# Binder variants against an HPt domain-containing protein

The target is an HPt domain-containing protein from Georgenia.

Target sequence: MNPVVESAVLTALEHEAGAERVREIVGRYLATLEERLYFLRGALAAYNSADALVTLRGLRRASTVVGAHQLADLADSLEPSLRRGNFRPARDALPELLQLAAGTKAALTPVLGTSMVTTP

Starting minibinder sequence: MESFFEISVDALRSGDLDNESDQRELIFYKDILIKAGLLDAFKAAIAAQPDAGKLKAALAQLEKAYAYFKRTGKVFLQ

In silico complex, binder last:
């Protein structure tokens, strides 16, 4: 079973930018993930390839930073068909995108809880 | 080792600073680089790129958007 998040990526990020920055990066990623998927769904429903491609590129880049390689790879795989105007692969993949996003969120949420109080 | 620098350079290269989502992401990456004390290292990484001139111009544009965002809380869209 491939992990939805590769922990070595976060370890390398910690060495590069420090643990507090890792938490900020992960926190921003989680705070914007649902919004990115919501926008993608709307762009696909409207057959707006420009908006869908911008969203997929942003999703891929952000997912790569946090080590969410399965989500990054899926997002990357959908770009060629959208550039050709074929929306079927991306529309068919949306349930898998949502499932991977949920798994990614579950895997990353503990990163935020390891250093800060999670309840008021 | 350079995954965050590489991603930040690629975002600066491919990002559209007139796009709100891209501008917010680039502002966030710049904020992280500043907080981590890595901004000078990032500028050196840009200078080492084959398209350093274009990246430096994009960074200057990002610097204006960043300053505006820090002052107002808003992205700068034209």
């Amino acid at each position: 079973m491939n992990p939805v998040v590769e922990s070595a990526v976060l370890t390398a990020l910690e060495h590069e930018a420090g643990a507090e920055r890792v938490r900020e990066i992960v926190g921003r990623y989680l705070a914007t993930l649902e919004e990115r998927l919501y926008f993608l769904r709307g762009a696909l429903a409207a057959y707006n390839s420009a908006d869908a491609l911008v969203t997929l590129r942003g999703l891929r880049r952000a997912s790569t930073v946090v080590g969410a390689h399965q989500l990054a790879d899926l997002a990357d795989s959908l770009e060629p068909s959208l550039r050709r105007g074929n929306f079927r692969p991306a529309r068919d993949a949306l349930p898998e995108l949502l499932q991977l996003a949920a798994g990614t969120k579950a895997a990353l949420t503990p990163v935020l809880g390891t250093s800060m109080v999670t309840t008021p | 080792m350079e995954s965050f620098f590489e991603i930040s350079v690629d975002a600066l290269r491919s990002g559209d600073l007139d796009n709100e989502s891209d501008q917010r992401e680039l502002i966030f990456y710049k904020d992280i680089l500043i907080k981590a004390g890595l901004l000078d290292a990032f500028k050196a990484a840009i200078a080492a790129q084959p398209d350093a001139g274009k990246l430096k111009a994009a960074l200057a544009q990002l610097e204006k958007a960043y300053a505006y965002f820090k002052r107002t809380g808003k992205v700068f869209l034209q």

All structures and binding effects described here come from computation, not from measurement.

## Round 1: I to N at position 7

The starting design is the first template, the best design so far. Its I7, in helix 1, rests against target T64 and V65. What verdict describes the expected binding effect of N here?

Prediction: Decline. The drop is large, and the variant has no reliable modelled placement. In this template, a short polar side chain probably replaces the nonpolar contact poorly.

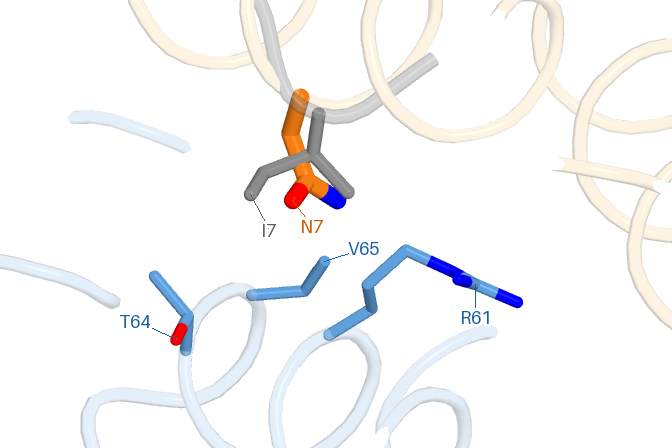
I to N at position 7, overlaid on the template's pose, with the old side chain gray, the new one orange, and target R61, T64 and V65 blue. Each close-up shows one of several predicted models, with close polar atoms joined by dashes; some don't hold up in repeat predictions, and the text doesn't count them.

## Round 2: S to E at position 14

Binder S14, in helix 1, hydrogen-bonds to target R61. Would E hurt predicted binding?

Prediction: No, it should help a great deal. E14 forms salt bridges with target R60 and R61 and lies against R57. A longer, negatively charged side chain likely suits this cluster of arginines. The variant becomes the template.

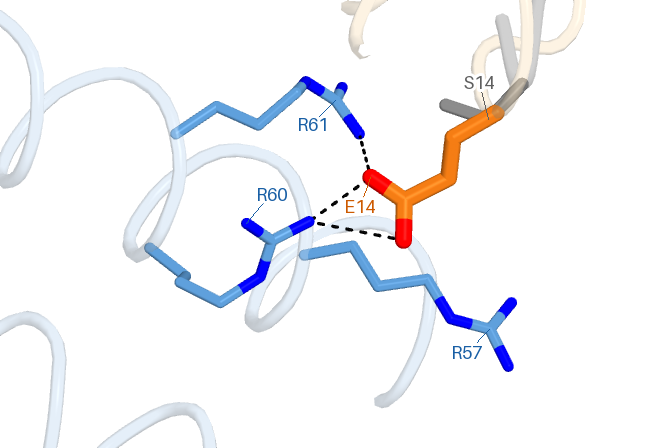
S to E at position 14, with target R57, R60 and R61.

## Round 3: I to Q at position 7

Binder I7 still touches target T64 and V65. Is modelled binding weaker or stronger with Q?

Prediction: Much weaker, and no dependable bound arrangement emerges. Q is longer than N, but in this template it too appears unable to make up for the lost isoleucine. The mutation is set aside.

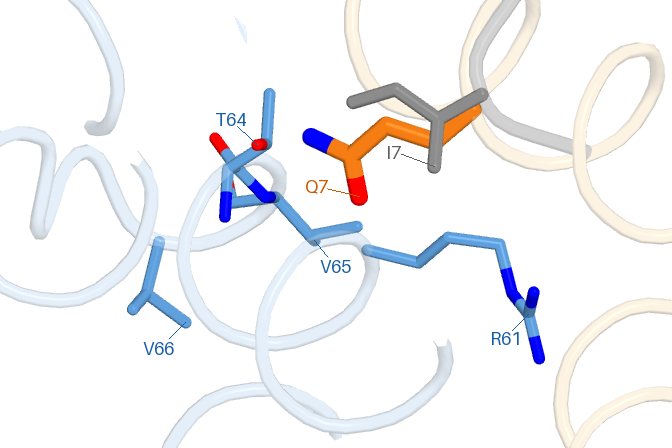
I to Q at position 7, overlaid on the template's pose, with target R61, T64, V65 and V66.

## Round 4: F to V at position 5

Binder F5, in helix 1, makes a backbone hydrogen bond to target E16. Does V enhance predicted affinity over the template?

Prediction: Yes, enhanced. The backbone bond, which needs no particular side chain, persists. Binder M1 gains contact with target V9, and binder L38 with target A17. The smaller residue may let the binder settle closer. V5 is carried forward.

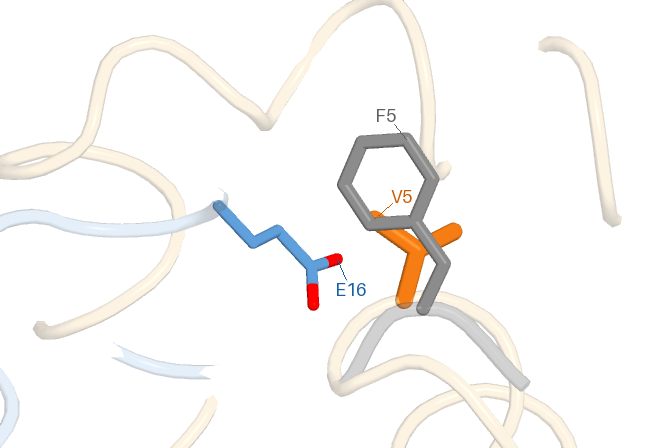
F to V at position 5, with target E16.

## Round 5: I to Q at position 7 and K to Y at position 30

Binder I7 sits against target T64 and V65, while binder K30, in helix 2, has no lasting target contact. Is any binding penalty expected from this pair?

Prediction: None; it is a bonus, and both mutations join the template. Q7 touches target V65, and Y30 makes no steady contact, so the contacts do not explain the gain. Q7 fares badly in round 3; the difference could come from Y30, the V5 now present, or both.

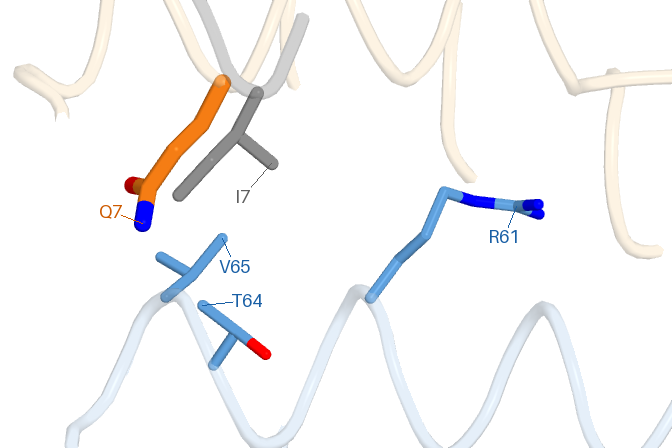
I to Q at position 7, with target R61, T64 and V65.

## Round 6: F to W at position 28 and A to Y at position 36

In binder helix 2, F28 lies against target E24, I25 and R28, and A36 against target A17 and R21. What is the computed effect on binding?

Prediction: Decline. It is steep, with no convincing placement on the target. Either larger ring may crowd the interface, but their effects cannot be separated. Neither is kept.

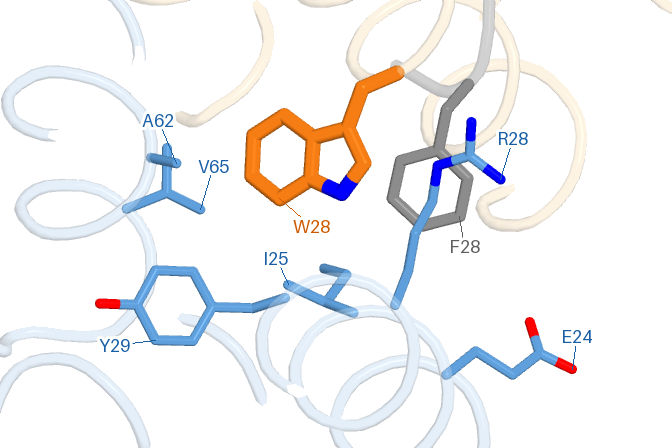
F to W at position 28, with target E24, I25, R28, Y29, A62 and V65.

## Round 7: A to E at position 11

Binder A11, in helix 1, only grazes target R61. Would E be expected to hurt how the binder sticks?

Prediction: Yes, it is predicted to hurt. E11 gains packing and a salt bridge with target R61, but binder D22 and E25 lose their bridges to it. E25 pairs with target R28 and R36 instead, and binder E14 leaves target R57. A larger residue here seems to disrupt the existing network. A11 stays.

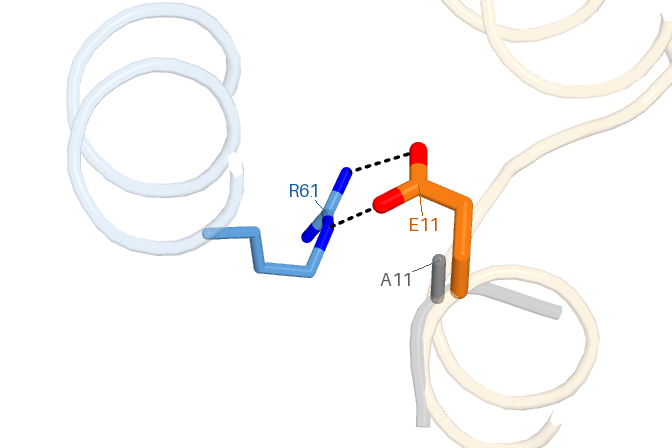
A to E at position 11, with target R61.

## Round 8: Q to R at position 7 and R to K at position 24

Binder Q7 contacts target V65, and binder R24, in helix 2, just brushes target R28. Is predicted binding weaker or stronger with this pair?

Prediction: Neither. R7 reaches target T64 and V65, binder M1 picks up target A8, and K24 remains marginal. Arginine's long stem may supply nonpolar contact, but the pair brings no clear gain and is not kept.

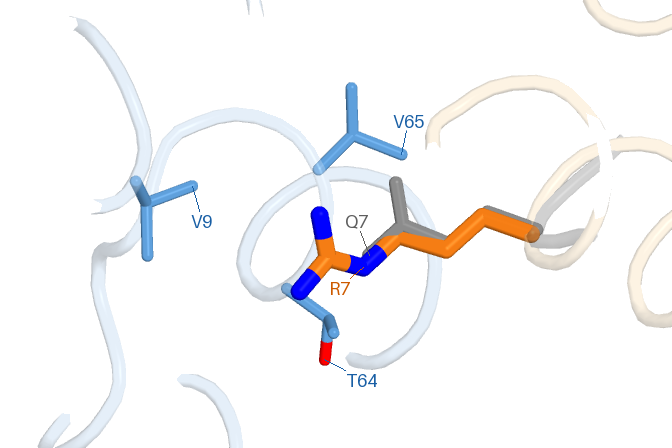
Q to R at position 7, with target V9, T64 and V65.

## Round 9: A to L at position 11 and D to N at position 22

Binder A11 hardly meets target R61, whereas binder D22, in helix 2, forms a salt bridge with it. Does this variant show enhanced computed affinity?

Prediction: No, diminished. L11 leans on target R61, and N22 has no stable contact. Binder E14 loses its packing against target R57 and R61, and binder E25 switches from R61 to target R36, while binder Y29 gains target V65. Added bulk, lost charge or both may unsettle the network. The template stands.

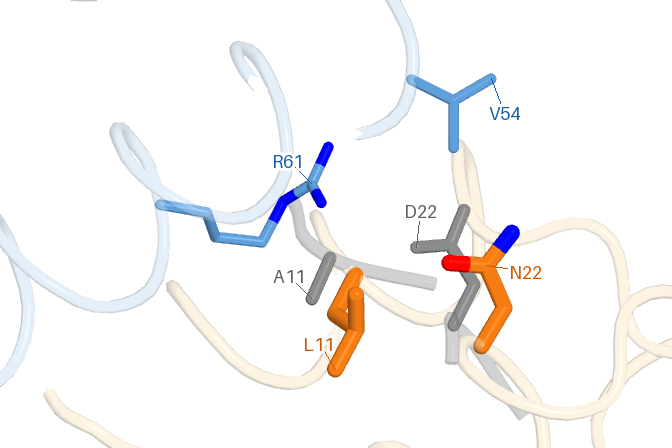
A to L at position 11 and D to N at position 22, with target V54 and R61.

## Round 10: L to K at position 38

Binder L38, in helix 3, rests on target E16. Is there any predicted binding penalty from K?

Prediction: None, and no bonus either. K38 keeps that contact, and binder N19 gains one with target V54. Lysine's carbon chain probably does the same job as leucine. L38 remains.

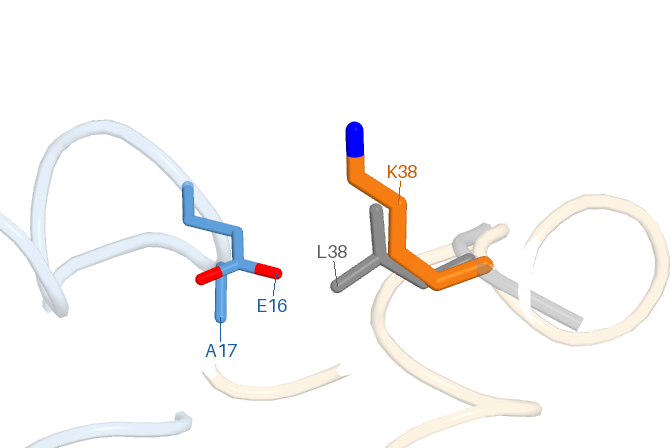
L to K at position 38, with target E16 and A17.

## Round 11: K to Y at position 35

Binder K35, in helix 2, lies along target R21 and forms a salt bridge with target E24. Which word sums up the modelled binding effect of Y?

Prediction: Decline. The loss is large, and the complex cannot be modelled with confidence. Uncharged tyrosine cannot keep the salt bridge, which may account for this, as may its bulk. K35 is retained.

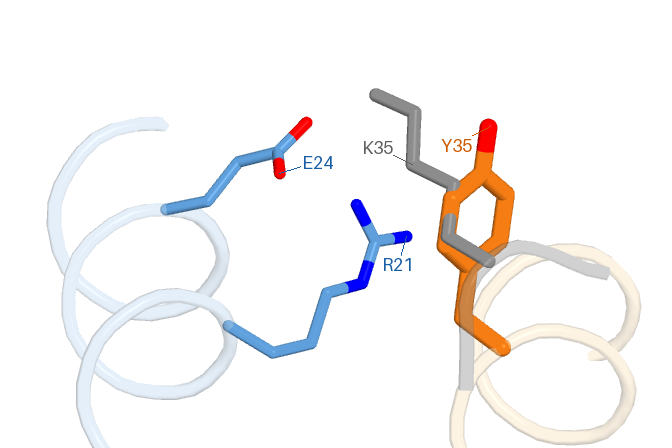
K to Y at position 35, with target R21 and E24.

## Round 12: R to K at position 24 and A to S at position 36

Binder R24 skims target R28, and binder A36 nestles against target A17 and R21. Would these mutations hurt predicted binding?

Prediction: No, likely no real effect. S36 touches target A17 and hydrogen-bonds to its backbone but no longer rests on R21, possibly an even trade. K24 still scarcely reaches target R28. The template is unchanged.

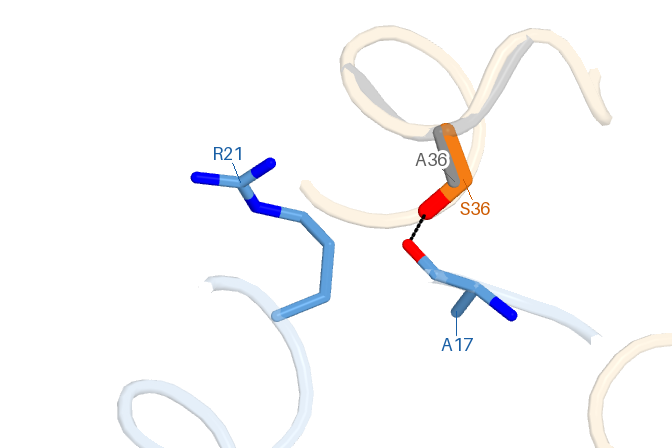
A to S at position 36, with target A17 and R21.

## Round 13: I to Y at position 32

Binder I32, in helix 2, fits against target R21, E24 and I25. Should binding be weaker or stronger with Y?

Prediction: Far weaker. Y32 contacts target A17, R21 and I25, and binder V5 loses its backbone bond to target E16. The large ring plausibly pushes the neighbouring part of the interface out of position. I32 stays.

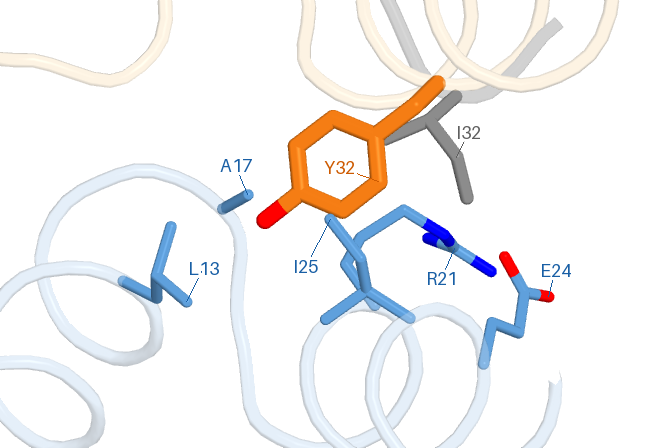
I to Y at position 32, with target L13, A17, R21, E24 and I25.

## Round 14: I to V at position 32

Binder I32 again starts out against target R21, E24 and I25. Does V enhance modelled affinity?

Prediction: No, it is comparable. V32 keeps target R21 and I25 while giving up E24, which suggests that a compact branched side chain supplies the packing that matters. The template keeps I32.

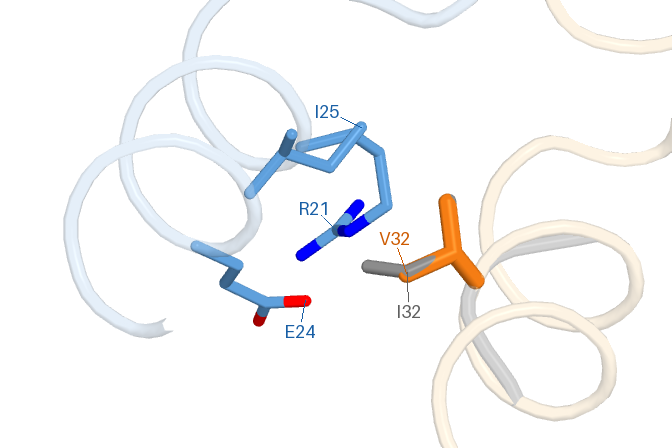
I to V at position 32, with target R21, E24 and I25.

## Round 15: E to K at position 25

Binder E25, in helix 2, forms a salt bridge with target R61. Is any binding penalty expected from K?

Prediction: Yes, a heavy one, with no trustworthy bound position. The reversal puts a positive charge near target R28, R36 and R61, probably turning attraction into repulsion. The mutation is dropped.

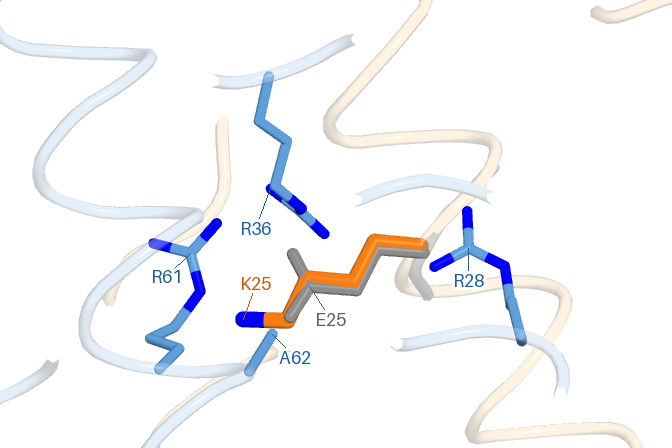
E to K at position 25, overlaid on the template's pose, with target R28, R36, R61 and A62.

## Round 16: F to Q at position 4

Binder F4, in helix 1, presses against target L13, I25 and V65, and its backbone hydrogen-bonds to target E16. What does Q do to computed binding?

Prediction: Decline. It is severe, leaving the binder's placement uncertain. A flexible polar amide is likely a poor substitute for a ring that spans this hydrophobic patch. F4 remains.

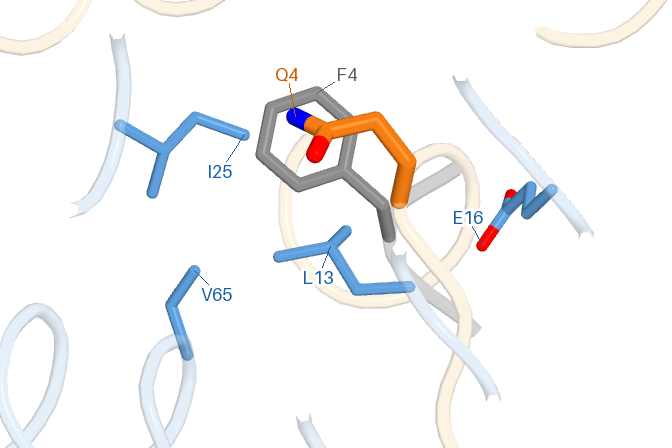
F to Q at position 4, overlaid on the template's pose, with target L13, E16, I25 and V65.

## Round 17: E to D at position 25 and A to W at position 36

Binder E25 pairs with target R61, and binder A36 touches target A17 and R21. Would these mutations hurt modelled binding?

Prediction: Yes, badly. D25 bridges to target R28 and R36 instead, and W36 covers target E16, A17 and R21. Binder D22 loses its bridge to target R61, and binder L38 loses target E16. The shorter acid, the bulky ring or both may shift helix 2. Neither is kept.

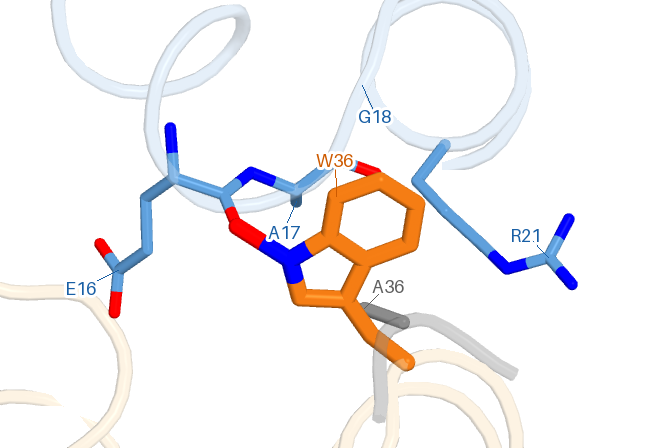
A to W at position 36, with target E16, A17, G18 and R21.

## Round 18: R to K at position 24 and K to D at position 54

Binder R24 has only glancing contact with target R28, and binder K54, in helix 4, has no persistent target contact. Is predicted binding weaker or stronger with this pair?

Prediction: Neither. K24 and D54 engage the target as little as the residues they replace, which probably explains the result. The template stands.

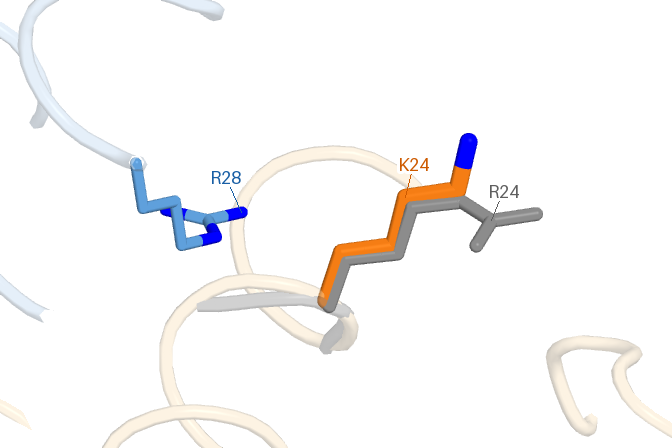
R to K at position 24, with target R28.

## The best design and what the target wants

The variant from round 5 ranks best overall, with a confidently modelled interface and far better predicted binding than the start. It carries F to V at position 5, I to Q at position 7, S to E at position 14 and K to Y at position 30.

Final sequence: MESFVEQSVDALREGDLDNESDQRELIFYYDILIKAGLLDAFKAAIAAQPDAGKLKAALAQLEKAYAYFKRTGKVFLQ

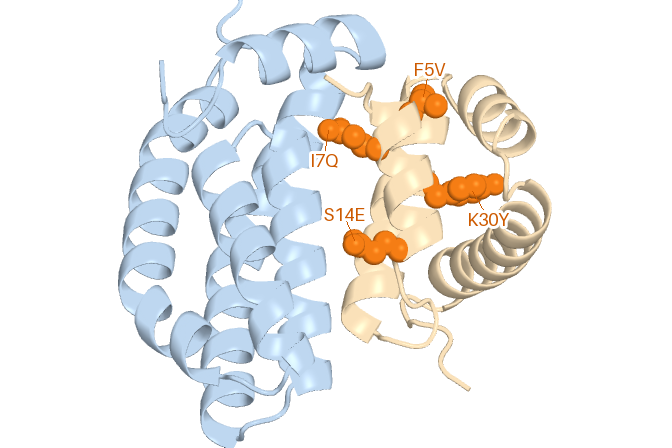
The whole final complex, with the target pale blue, the binder pale orange and side chains that differ from the start as orange spheres.

The predictions favor acidic binder residues facing the target's arginines: E14 for target R60 and R61, and D22 and E25 for R61. They favor a small A11 beside this network and disfavor a positive charge at position 25.

They also favor hydrophobic packing around target I25, supplied by binder F4, F28 and a compact I or V at position 32. Nearby, binder K35 pairs with target E24, the backbone at positions 4 and 5 bonds to target E16, and a small A or S suits position 36.

Binder position 7 depends on context: N and Q fare badly as single mutations, yet Q or R is accommodated alongside V5 and Y30. The mutations tried at positions 24, 38 and 54 appear to matter little. The predictions argue against a polar residue at position 4, against tyrosine at 32 or 35 and, on the evidence of paired mutations only, against large aromatic rings at 36.